Edits to an antibody Fv designed against Yersinia pestis TyeA

The target was protein TyeA from Yersinia pestis: MAYDLSEFMGDIVALVDKRWAGIHDIEHLANAFSLPTPEIKVRFYQDLKRMFRLFPLGVFSDEEQRQNLLQMCQNAIDMAIESEEEELSELD

The starting Fv, numbered sequentially along each chain, was: VH: QVQLVQSGAEVKKPGSSVKVSCKASGYTSSLNLYSWVRQAPGQGLEYLGIILMTLDTTNYNEKFKGRVTITADKSTSTAYMELSSLRSEDTAVYYCARLEFDYSNPYELVEVWGQGTMVTVSS VL: DVVMTQSPLSLPVTLGQPASISCRSSQSLLDYDSDRNLYWFQQRPGQSPRRLIYEVSNRDSGVPDRFSGSGSGTDFTLKISRVEAEDVGVYYCMQNLKDSYTFGQGTKLEIK

Predicted structure:
């Protein structure tokens, strides 16, 4: 079954509309897409961060907001990497 | 897979304008980020600008500020680039590109390019 | 403006041998927590450009693993471990620091 990608930008626009995003806002986005593994979450968060870098600067209310979103994506990447490493360790 | 089909080649006189279209076909996501790049004969690539269609937000290369306008039509999945006050040095192939999800791996972003549109500016 | 300088501009290579292309930026590509704002493109003769590498070292889908990218700060490298006939074309680096996009001059790879 193909994913319905039509809602992807709606959720991202909602993130941009927040003045300040927390890590839970980024993780909620991944959960909305039902991403099945930490590895896939890492790729999703990396792609989300890249998208925010590619967006015209006028999308963001200011540079502080832009940097907040970039940092939260990186924190989500780091947490997903830690979860992947924890899962592999538990298999030992 | 998304494919980008651009409008046909154009021959223009100095001082006129050209509007190149870039139509996306196949499945498309709501990720509507388009960029425009040009390449003069025998030369390298040069960025013109970008549009996030969803928020109707653009950014332009300062070199072309005031001469380039990038727009989009959501209903037809088509981006447009218009360059005004044409000069002979604007003779180039104009490319559009779109960031899109891979149909076979929806967690992975890919960059799709149009076939290019030759614009020749001559007297 | 960030200027991207590629070296060499012309790269004749014997089939099956490695190739290396350097890209240097006029300033750090750091965007707060990452200086990974560098991309590599390939343009085969008569074709549209194709992105090979995103964010310094990540291969796009369908790009052979003989292509690799590396670097940090202002110095970046694209390597092809064993050049094949299909690799003929022009290679561009590009930076996208904060809505600013500039390409290197291009490196023409030819089989000698």
């Amino acid at each position: 079954m193909a994913y319905d990608l039509s809602e992807f930008m709606g959720d991202i626009v909602a993130l941009v509309d927040k003045r300040w995003a927390g890590i839970h806002d980024i993780e909620h986005l991944a959960n909305a897409f039902s991403l099945p593994t930490p590895e896939i979450k890492v790729r999703f968060y990396q792609d989300l961060k890249r998208m925010f870098r590619l967006f015209p600067l006028g999308v963001f209310s200011d540079e502080e907001q832009r940097q907040n979103l970039l940092q939260m994506c990186q924190n989500a990447i780091d947490m997903a990497i830690e979860s992947e490493e924890e899962e592999l360790s538990e298999l030992d | 897979q998304v494919q980008l089909v651009q409008s046909g080649a154009e021959v223009k006189k100095p001082g006129s304008s050209v509007k190149v279209s870039c139509k996306a076909s196949g499945y498309t996501s709501s990720l509507n980020l388009y960029s425009w790049v040009r390449q003069a004969p025998g030369q390298g690539l040069e960025y013109l600008g970008i549009i996030l269609m969803t928020l109707d937000t653009t950014n332009y290369n300062e070199k072309f500020k005031g001469r380039v306008t990038i727009t989009a039509d959501k209903s037809t999945s088509t981006a447009y680039m218009e360059l005004s006050s044409l000069r002979s040095e604007d003779t180039a192939v104009y490319y559009c590109a779109r960031l899109e999800f891979d149909y076979s791996n929806p967690y992975e972003l890919v960059e799709v390019w149009g076939q290019g549109t030759m614009v020749t500016v001559s007297s | 403006d960030v200027v991207m300088t590629q070296s060499p501009l012309s790269l004749p290579v014997t089939l099956g041998q490695p190739a290396s292309i350097s890209c240097r930026s006029s300033q750090s590509l750091l965007d707060y927590d990452s200086d990974r704002n560098l991309y590599w493109f390939q343009q085969r003769p008569g074709q549209s450009p194709r992105r090979l590498i995103y964010e310094v070292s990540n291969r796009d889908s369908g790009v052979p693993d003989r292509f690799s990218g590396s670097g940090s700060g202002t110095d970046f490298t694209l390597k092809i471990s064993r050049v094949e006939a299909e690799d003929v074309g022009v290679y561009y680096c590009m930076q996208n620091l904060k809505d600013s996009y500039t390409f290197g001059q291009g490196t023409k790879l030819e089989i000698k």

All structures and outcomes below were computational predictions, and none was measured in a laboratory.

Mutant 1 combined heavy-chain T57L, L99E and F101Y, a probable impairment relative to the starting template. Residue 57 moved from target G58 and V59 to F55, residue 99 traded target L54 for a salt bridge with R50, and residue 101 left target L5 to hydrogen-bond with R43 and D47. The Fv docked differently, and the new polar contacts apparently did not repay the lost packing.

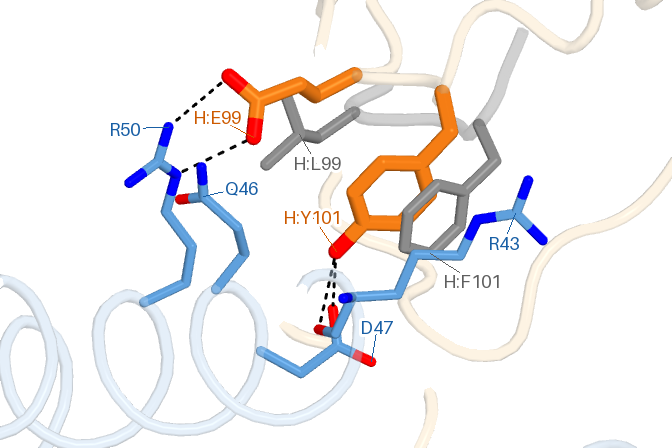
Heavy-chain F101Y and L99E are shown with target R43, Q46, D47 and R50, with old side chains gray, new ones orange and target residues blue. Here and below, any dashes link polar atoms that lie close in one sampled model; a bond that most other predictions lack is treated as absent in the text.

In mutant 2, heavy-chain Y27I left predicted binding about on par with the template. Neither side chain held a steady contact with TyeA, which may explain the tolerance.

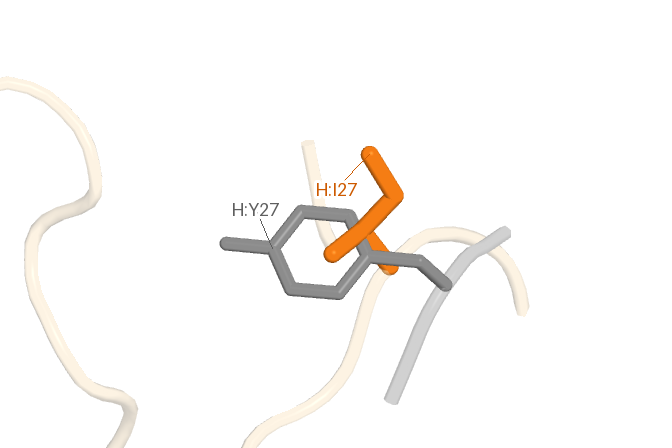
Heavy-chain Y27I is shown, with no target residue near enough to draw.

Mutant 3, with heavy-chain N105S and Y107M and light-chain K98E, was a predicted regression. Heavy-chain residue 105 remained unengaged, while M107 spread over target A2, Y3 and D4. The light-chain charge reversal removed a salt bridge to target E63, a plausible cost, although the pose also shifted.

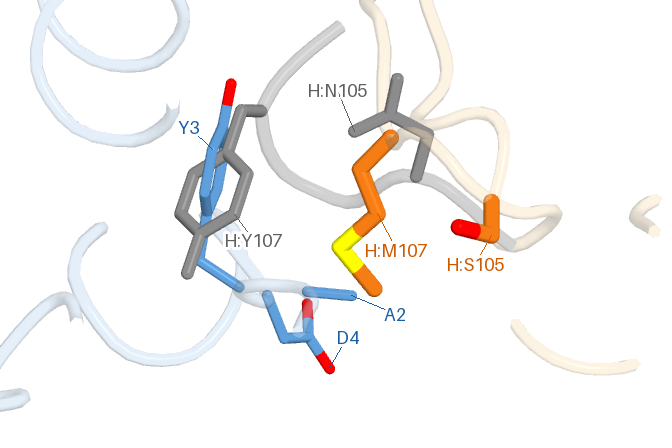
Heavy-chain Y107M and N105S are shown with target A2, Y3 and D4.

Carrying heavy-chain T57I and light-chain Y32D and S34G, mutant 4 was essentially unchanged in modelled binding. Heavy-chain I57 kept target G58 and V59 and added P56. Light-chain D32 still met target Q67 but brought a negative charge near E63, and G34 lost a faint contact with target R53. Gains and losses may have cancelled.

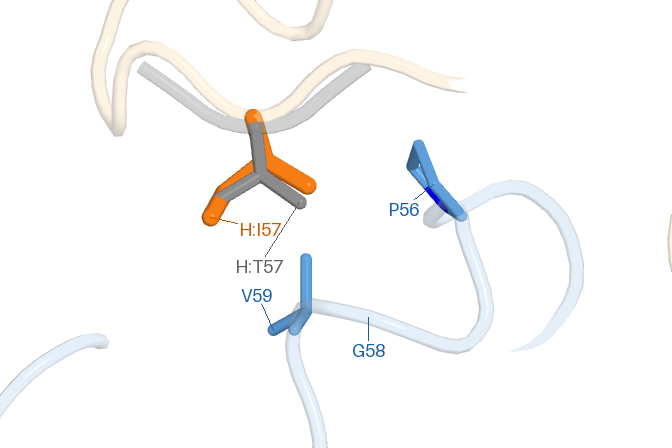
Heavy-chain T57I is shown with target P56, G58 and V59.

Heavy-chain L33F, L55T and P106V made mutant 5 a probable impairment. F33 reached beyond target P56 to F55 and V59, but the smaller, polar T55 gave up leucine's packing against target V13 and V59, and residue 106 left target Y3. The pose shifted, and no single edit could be blamed.

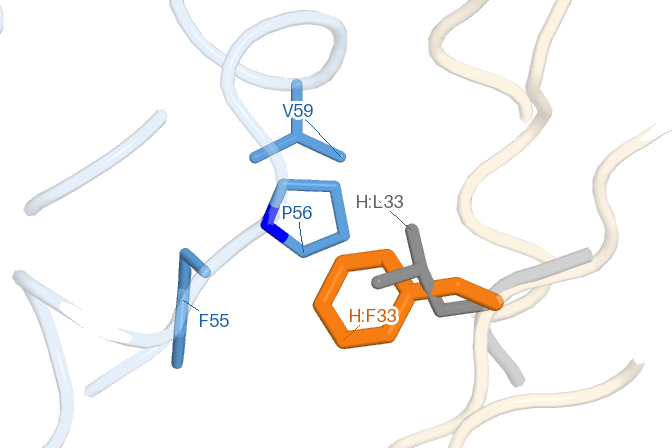
Heavy-chain L33F is shown with target F55, P56 and V59.

In mutant 6, heavy-chain L52W, N59R and L109W made predicted binding far inferior to the template's. L52 had rested against target F55 and P56, N59 had grazed target P56, and L109 had lain against target R50. The mutant could not be placed reliably, perhaps because the larger side chains crowded the interface.

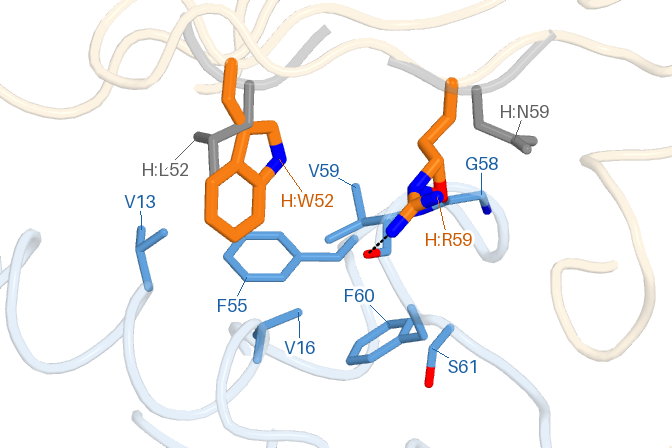
Heavy-chain L52W and N59R are shown with target residues including V13, F55 and V59.

Mutant 7, with heavy-chain L31I and Y107G, was a predicted improvement and became the template. Where leucine had only brushed target M9 and M51, I31 packed against both and against L5. Residue 107 gave up target Y3 and hydrogen-bonded through its backbone to target D47 and R50, possibly because glycine let CDR-H3 approach more closely. Either edit could have supplied the gain.

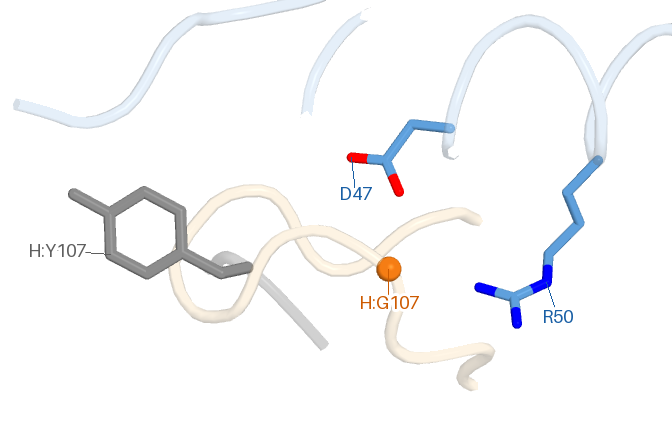
Heavy-chain Y107G is shown with target D47 and R50.

Carrying light-chain D99L, mutant 8 was severely impaired in modelled binding. Aspartate had packed against target P56 and L57 and hydrogen-bonded to the L57 backbone. Leucine touched target L54 and P56 but could not make that bond, which suggested that this polar anchor mattered more than added hydrophobic surface.

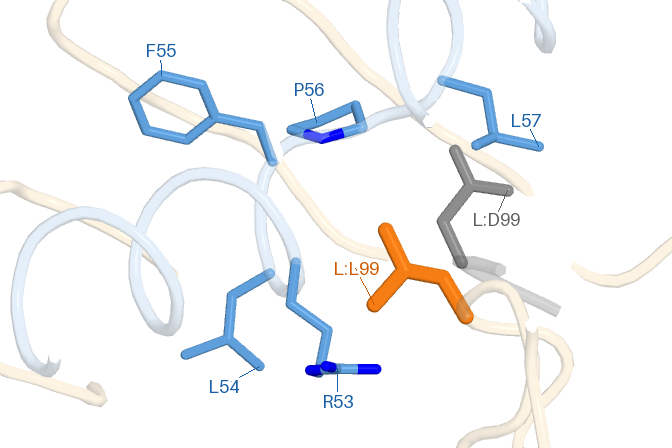
Light-chain D99L is shown with target R53 through L57.

Light-chain Y32I made mutant 9 a probable impairment. Tyrosine had spanned target K49, Q67, L70 and Q71, whereas isoleucine kept only L70 and Q71. Its shorter reach or lack of a polar group may have suited this largely polar patch less well.

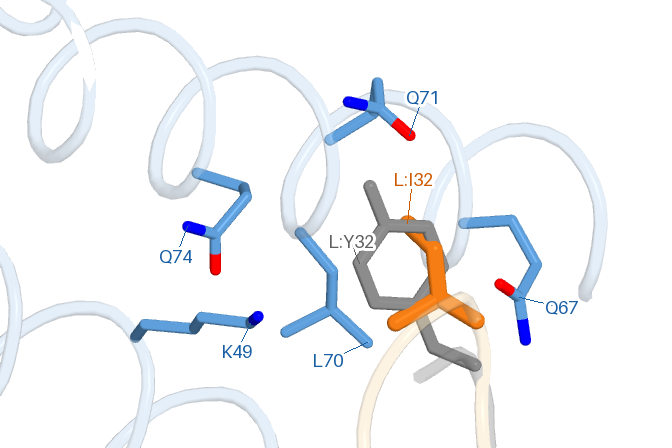
Light-chain Y32I is shown with target K49, Q67, L70, Q71 and Q74.

In mutant 10, heavy-chain I31L and Y103E and light-chain Y32D made predicted binding far inferior. Heavy-chain L31 retained only target M51, and residue 103 lost target D4 and L5. Light-chain D32 made no lasting contact. Packing thus thinned at every edited site, a likely cause of the decline.

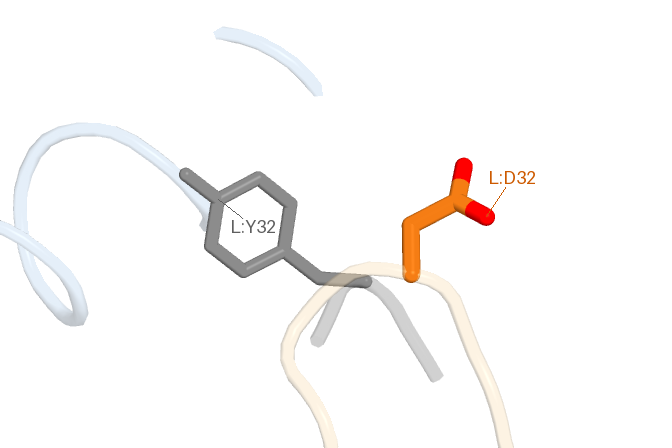
Light-chain Y32D is shown, with no target residue near enough to draw.

Mutant 11, with heavy-chain F101L and light-chain D31N, was a large predicted regression. Heavy-chain residue 101 kept target L5 and gained S6 but withdrew from R50 and M51. Light-chain N31 replaced an unfavorable charge pairing at target E63 with a hydrogen bond, yet forfeited the salt bridge to R66. Either loss could have dominated.

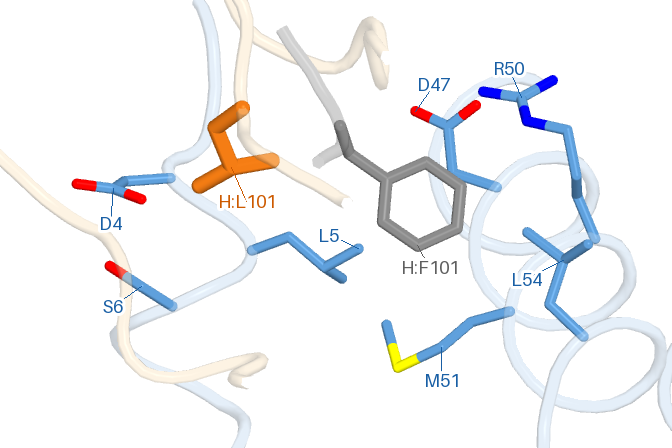
Heavy-chain F101L is shown with target residues including L5, S6, R50 and M51.

Carrying light-chain Y32I and K98I, mutant 12 was impaired in modelled binding. I32 again failed to reach target K49, and I98 touched target E63 without lysine's salt bridge or its contact with L57. Because Y32I had been unfavorable alone, the effect of K98I remained unclear.

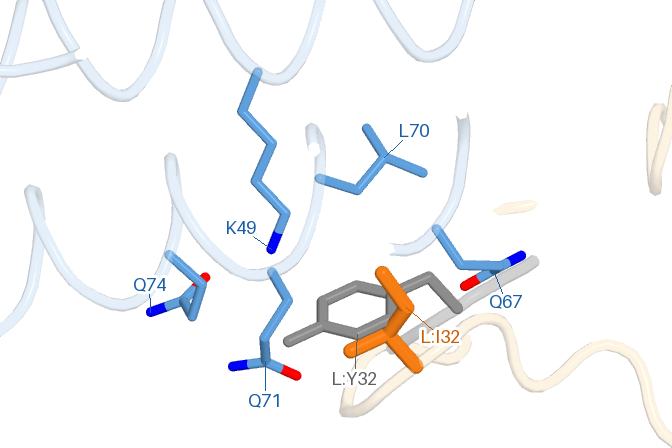
Light-chain Y32I is shown with target K49, Q67, L70, Q71 and Q74.

Heavy-chain S29F and Y103F and light-chain K98Q made mutant 13 a probable improvement, and it became the template. Heavy-chain residue 103 moved from target D4 and L5 into a pocket lined by F8, F33, F44, D47, L48 and M51. Without the hydroxyl, the ring was presumably easier to bury among these mostly nonpolar residues. Heavy-chain F29 reached target L5, where serine had made no steady contact. Light-chain Q98 kept target L57 but lost the salt bridge to E63.

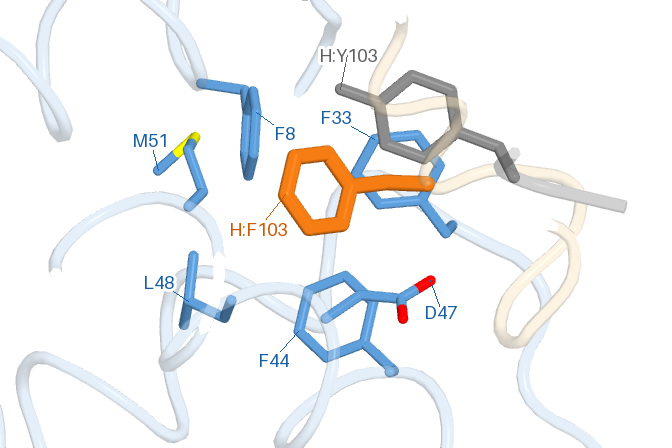
Heavy-chain Y103F is shown with target F8, F33, F44, D47, L48 and M51.

In mutant 14, heavy-chain F29S and light-chain Y32S and Q98K left predicted binding about on par with the template. Heavy-chain residue 29 released target L5. Light-chain S32 hydrogen-bonded to target Q67 instead of Q71, and light-chain K98 regained its bridge to target E63 while lying near the like-charged R66. Reverting two edits of mutant 13 at no evident cost pointed to heavy-chain Y103F as the source of that gain, although Y32S clouded the comparison.

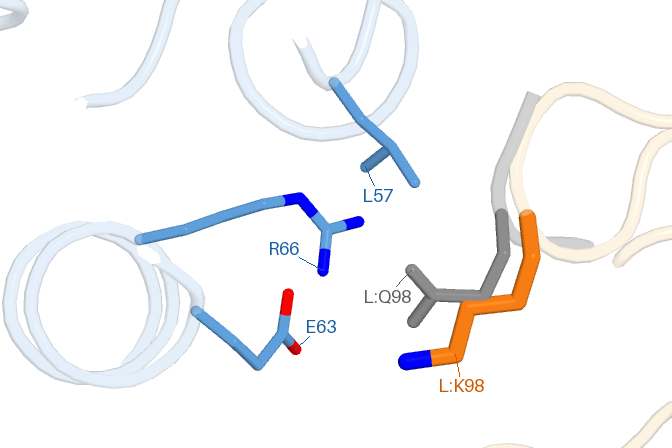
Light-chain Q98K is shown with target L57, E63 and R66.

Mutant 15, with light-chain N37Y, showed no appreciable predicted change. Tyrosine packed against target R53, which asparagine had only grazed, and hydrogen-bonded to R66. Losses elsewhere, including the bond from light-chain Y32 to target Q71, may have offset these additions.

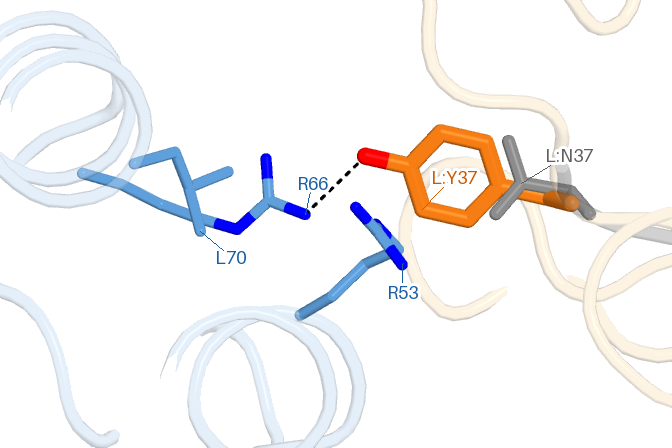
Light-chain N37Y is shown with target R53, R66 and L70.

Carrying heavy-chain T57H, mutant 16 was slightly improved in modelled binding and became the template. Threonine had touched target P56 and V59, and histidine touched only V59, so the contacts did not explain the gain.

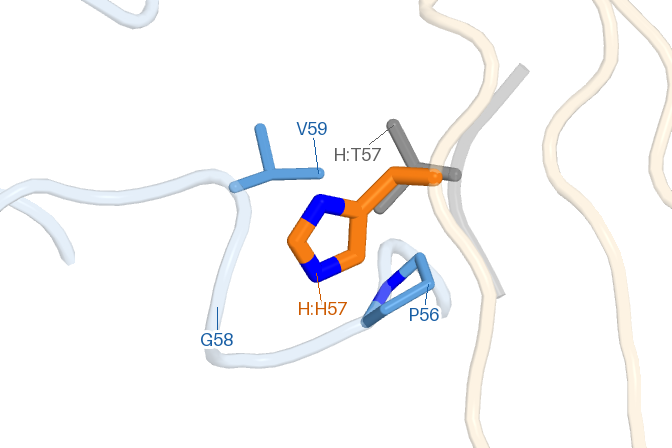
Heavy-chain T57H is shown with target P56, G58 and V59.

Light-chain S34G made mutant 17 a probable slight impairment. A marginal contact with target R53 disappeared, and heavy-chain packing around target P56 rearranged. The cause was uncertain, since mutant 4 had carried the same edit among others without a net penalty.

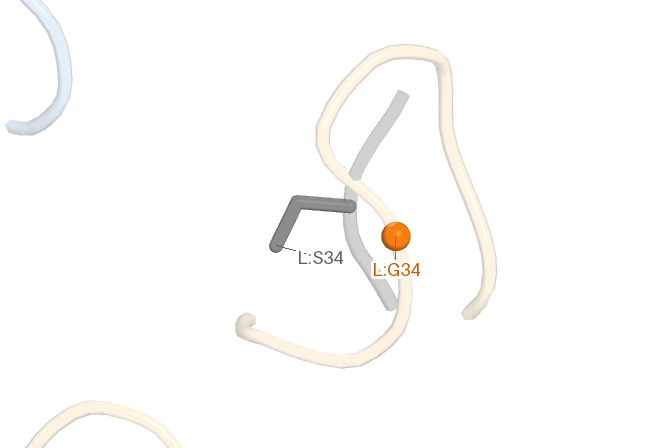
Light-chain S34G is shown, with no target residue near enough to draw.

The best design overall was mutant 16: VH: QVQLVQSGAEVKKPGSSVKVSCKASGYTFSINLYSWVRQAPGQGLEYLGIILMTLDHTNYNEKFKGRVTITADKSTSTAYMELSSLRSEDTAVYYCARLEFDFSNPGELVEVWGQGTMVTVSS VL: DVVMTQSPLSLPVTLGQPASISCRSSQSLLDYDSDRNLYWFQQRPGQSPRRLIYEVSNRDSGVPDRFSGSGSGTDFTLKISRVEAEDVGVYYCMQNLQDSYTFGQGTKLEIK

It carried heavy-chain S29F, L31I, T57H, Y103F and Y107G and light-chain K98Q. Its interface was modelled with confidence, and its predicted binding was far better than that of the starting Fv.

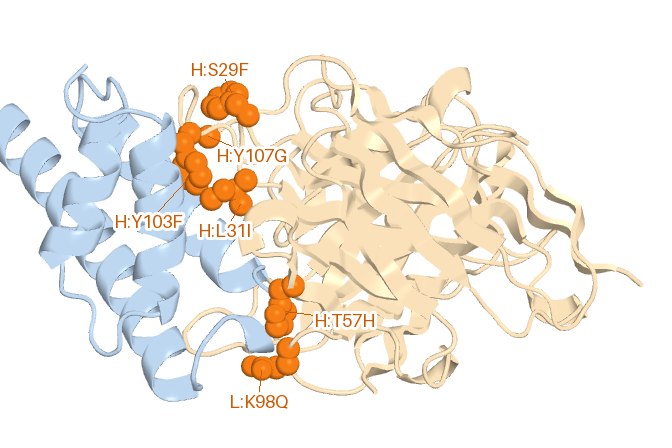
The final complex is shown with TyeA pale blue, the Fv pale orange and side chains that differ from the start as orange spheres.

Taken together, the predictions favored a hydrophobic heavy-chain surface. In CDR-H3, they preferred phenylalanine at 103 for the pocket around target F8, F33 and F44, with F101 over target R50, M51 and L54, and glycine at 107 offering its backbone to target D47. Aliphatic heavy-chain residues completed the surface: I31 against target M9 and M51, L52 against target F55 and P56, and L55 against target V13 and V59. These preferences were inferred from contacts and combined edits, and only the slight preference for histidine at heavy-chain 57 was isolated.

On the light chain, the predictions favored polar partners: D99 for the backbone of target L57, D31 and D33 for the basic target residues K49, R53 and R66, and tyrosine, or possibly serine, at 32 beside target Q67 and Q71. They disfavored leucine at light-chain 99 and isoleucine at light-chain 32. With less certainty about the individual edits, they also disfavored tryptophan at heavy-chain 52 and 109, smaller side chains at heavy-chain 55 and 101, and glutamate at heavy-chain 99 or 103 or light-chain 98.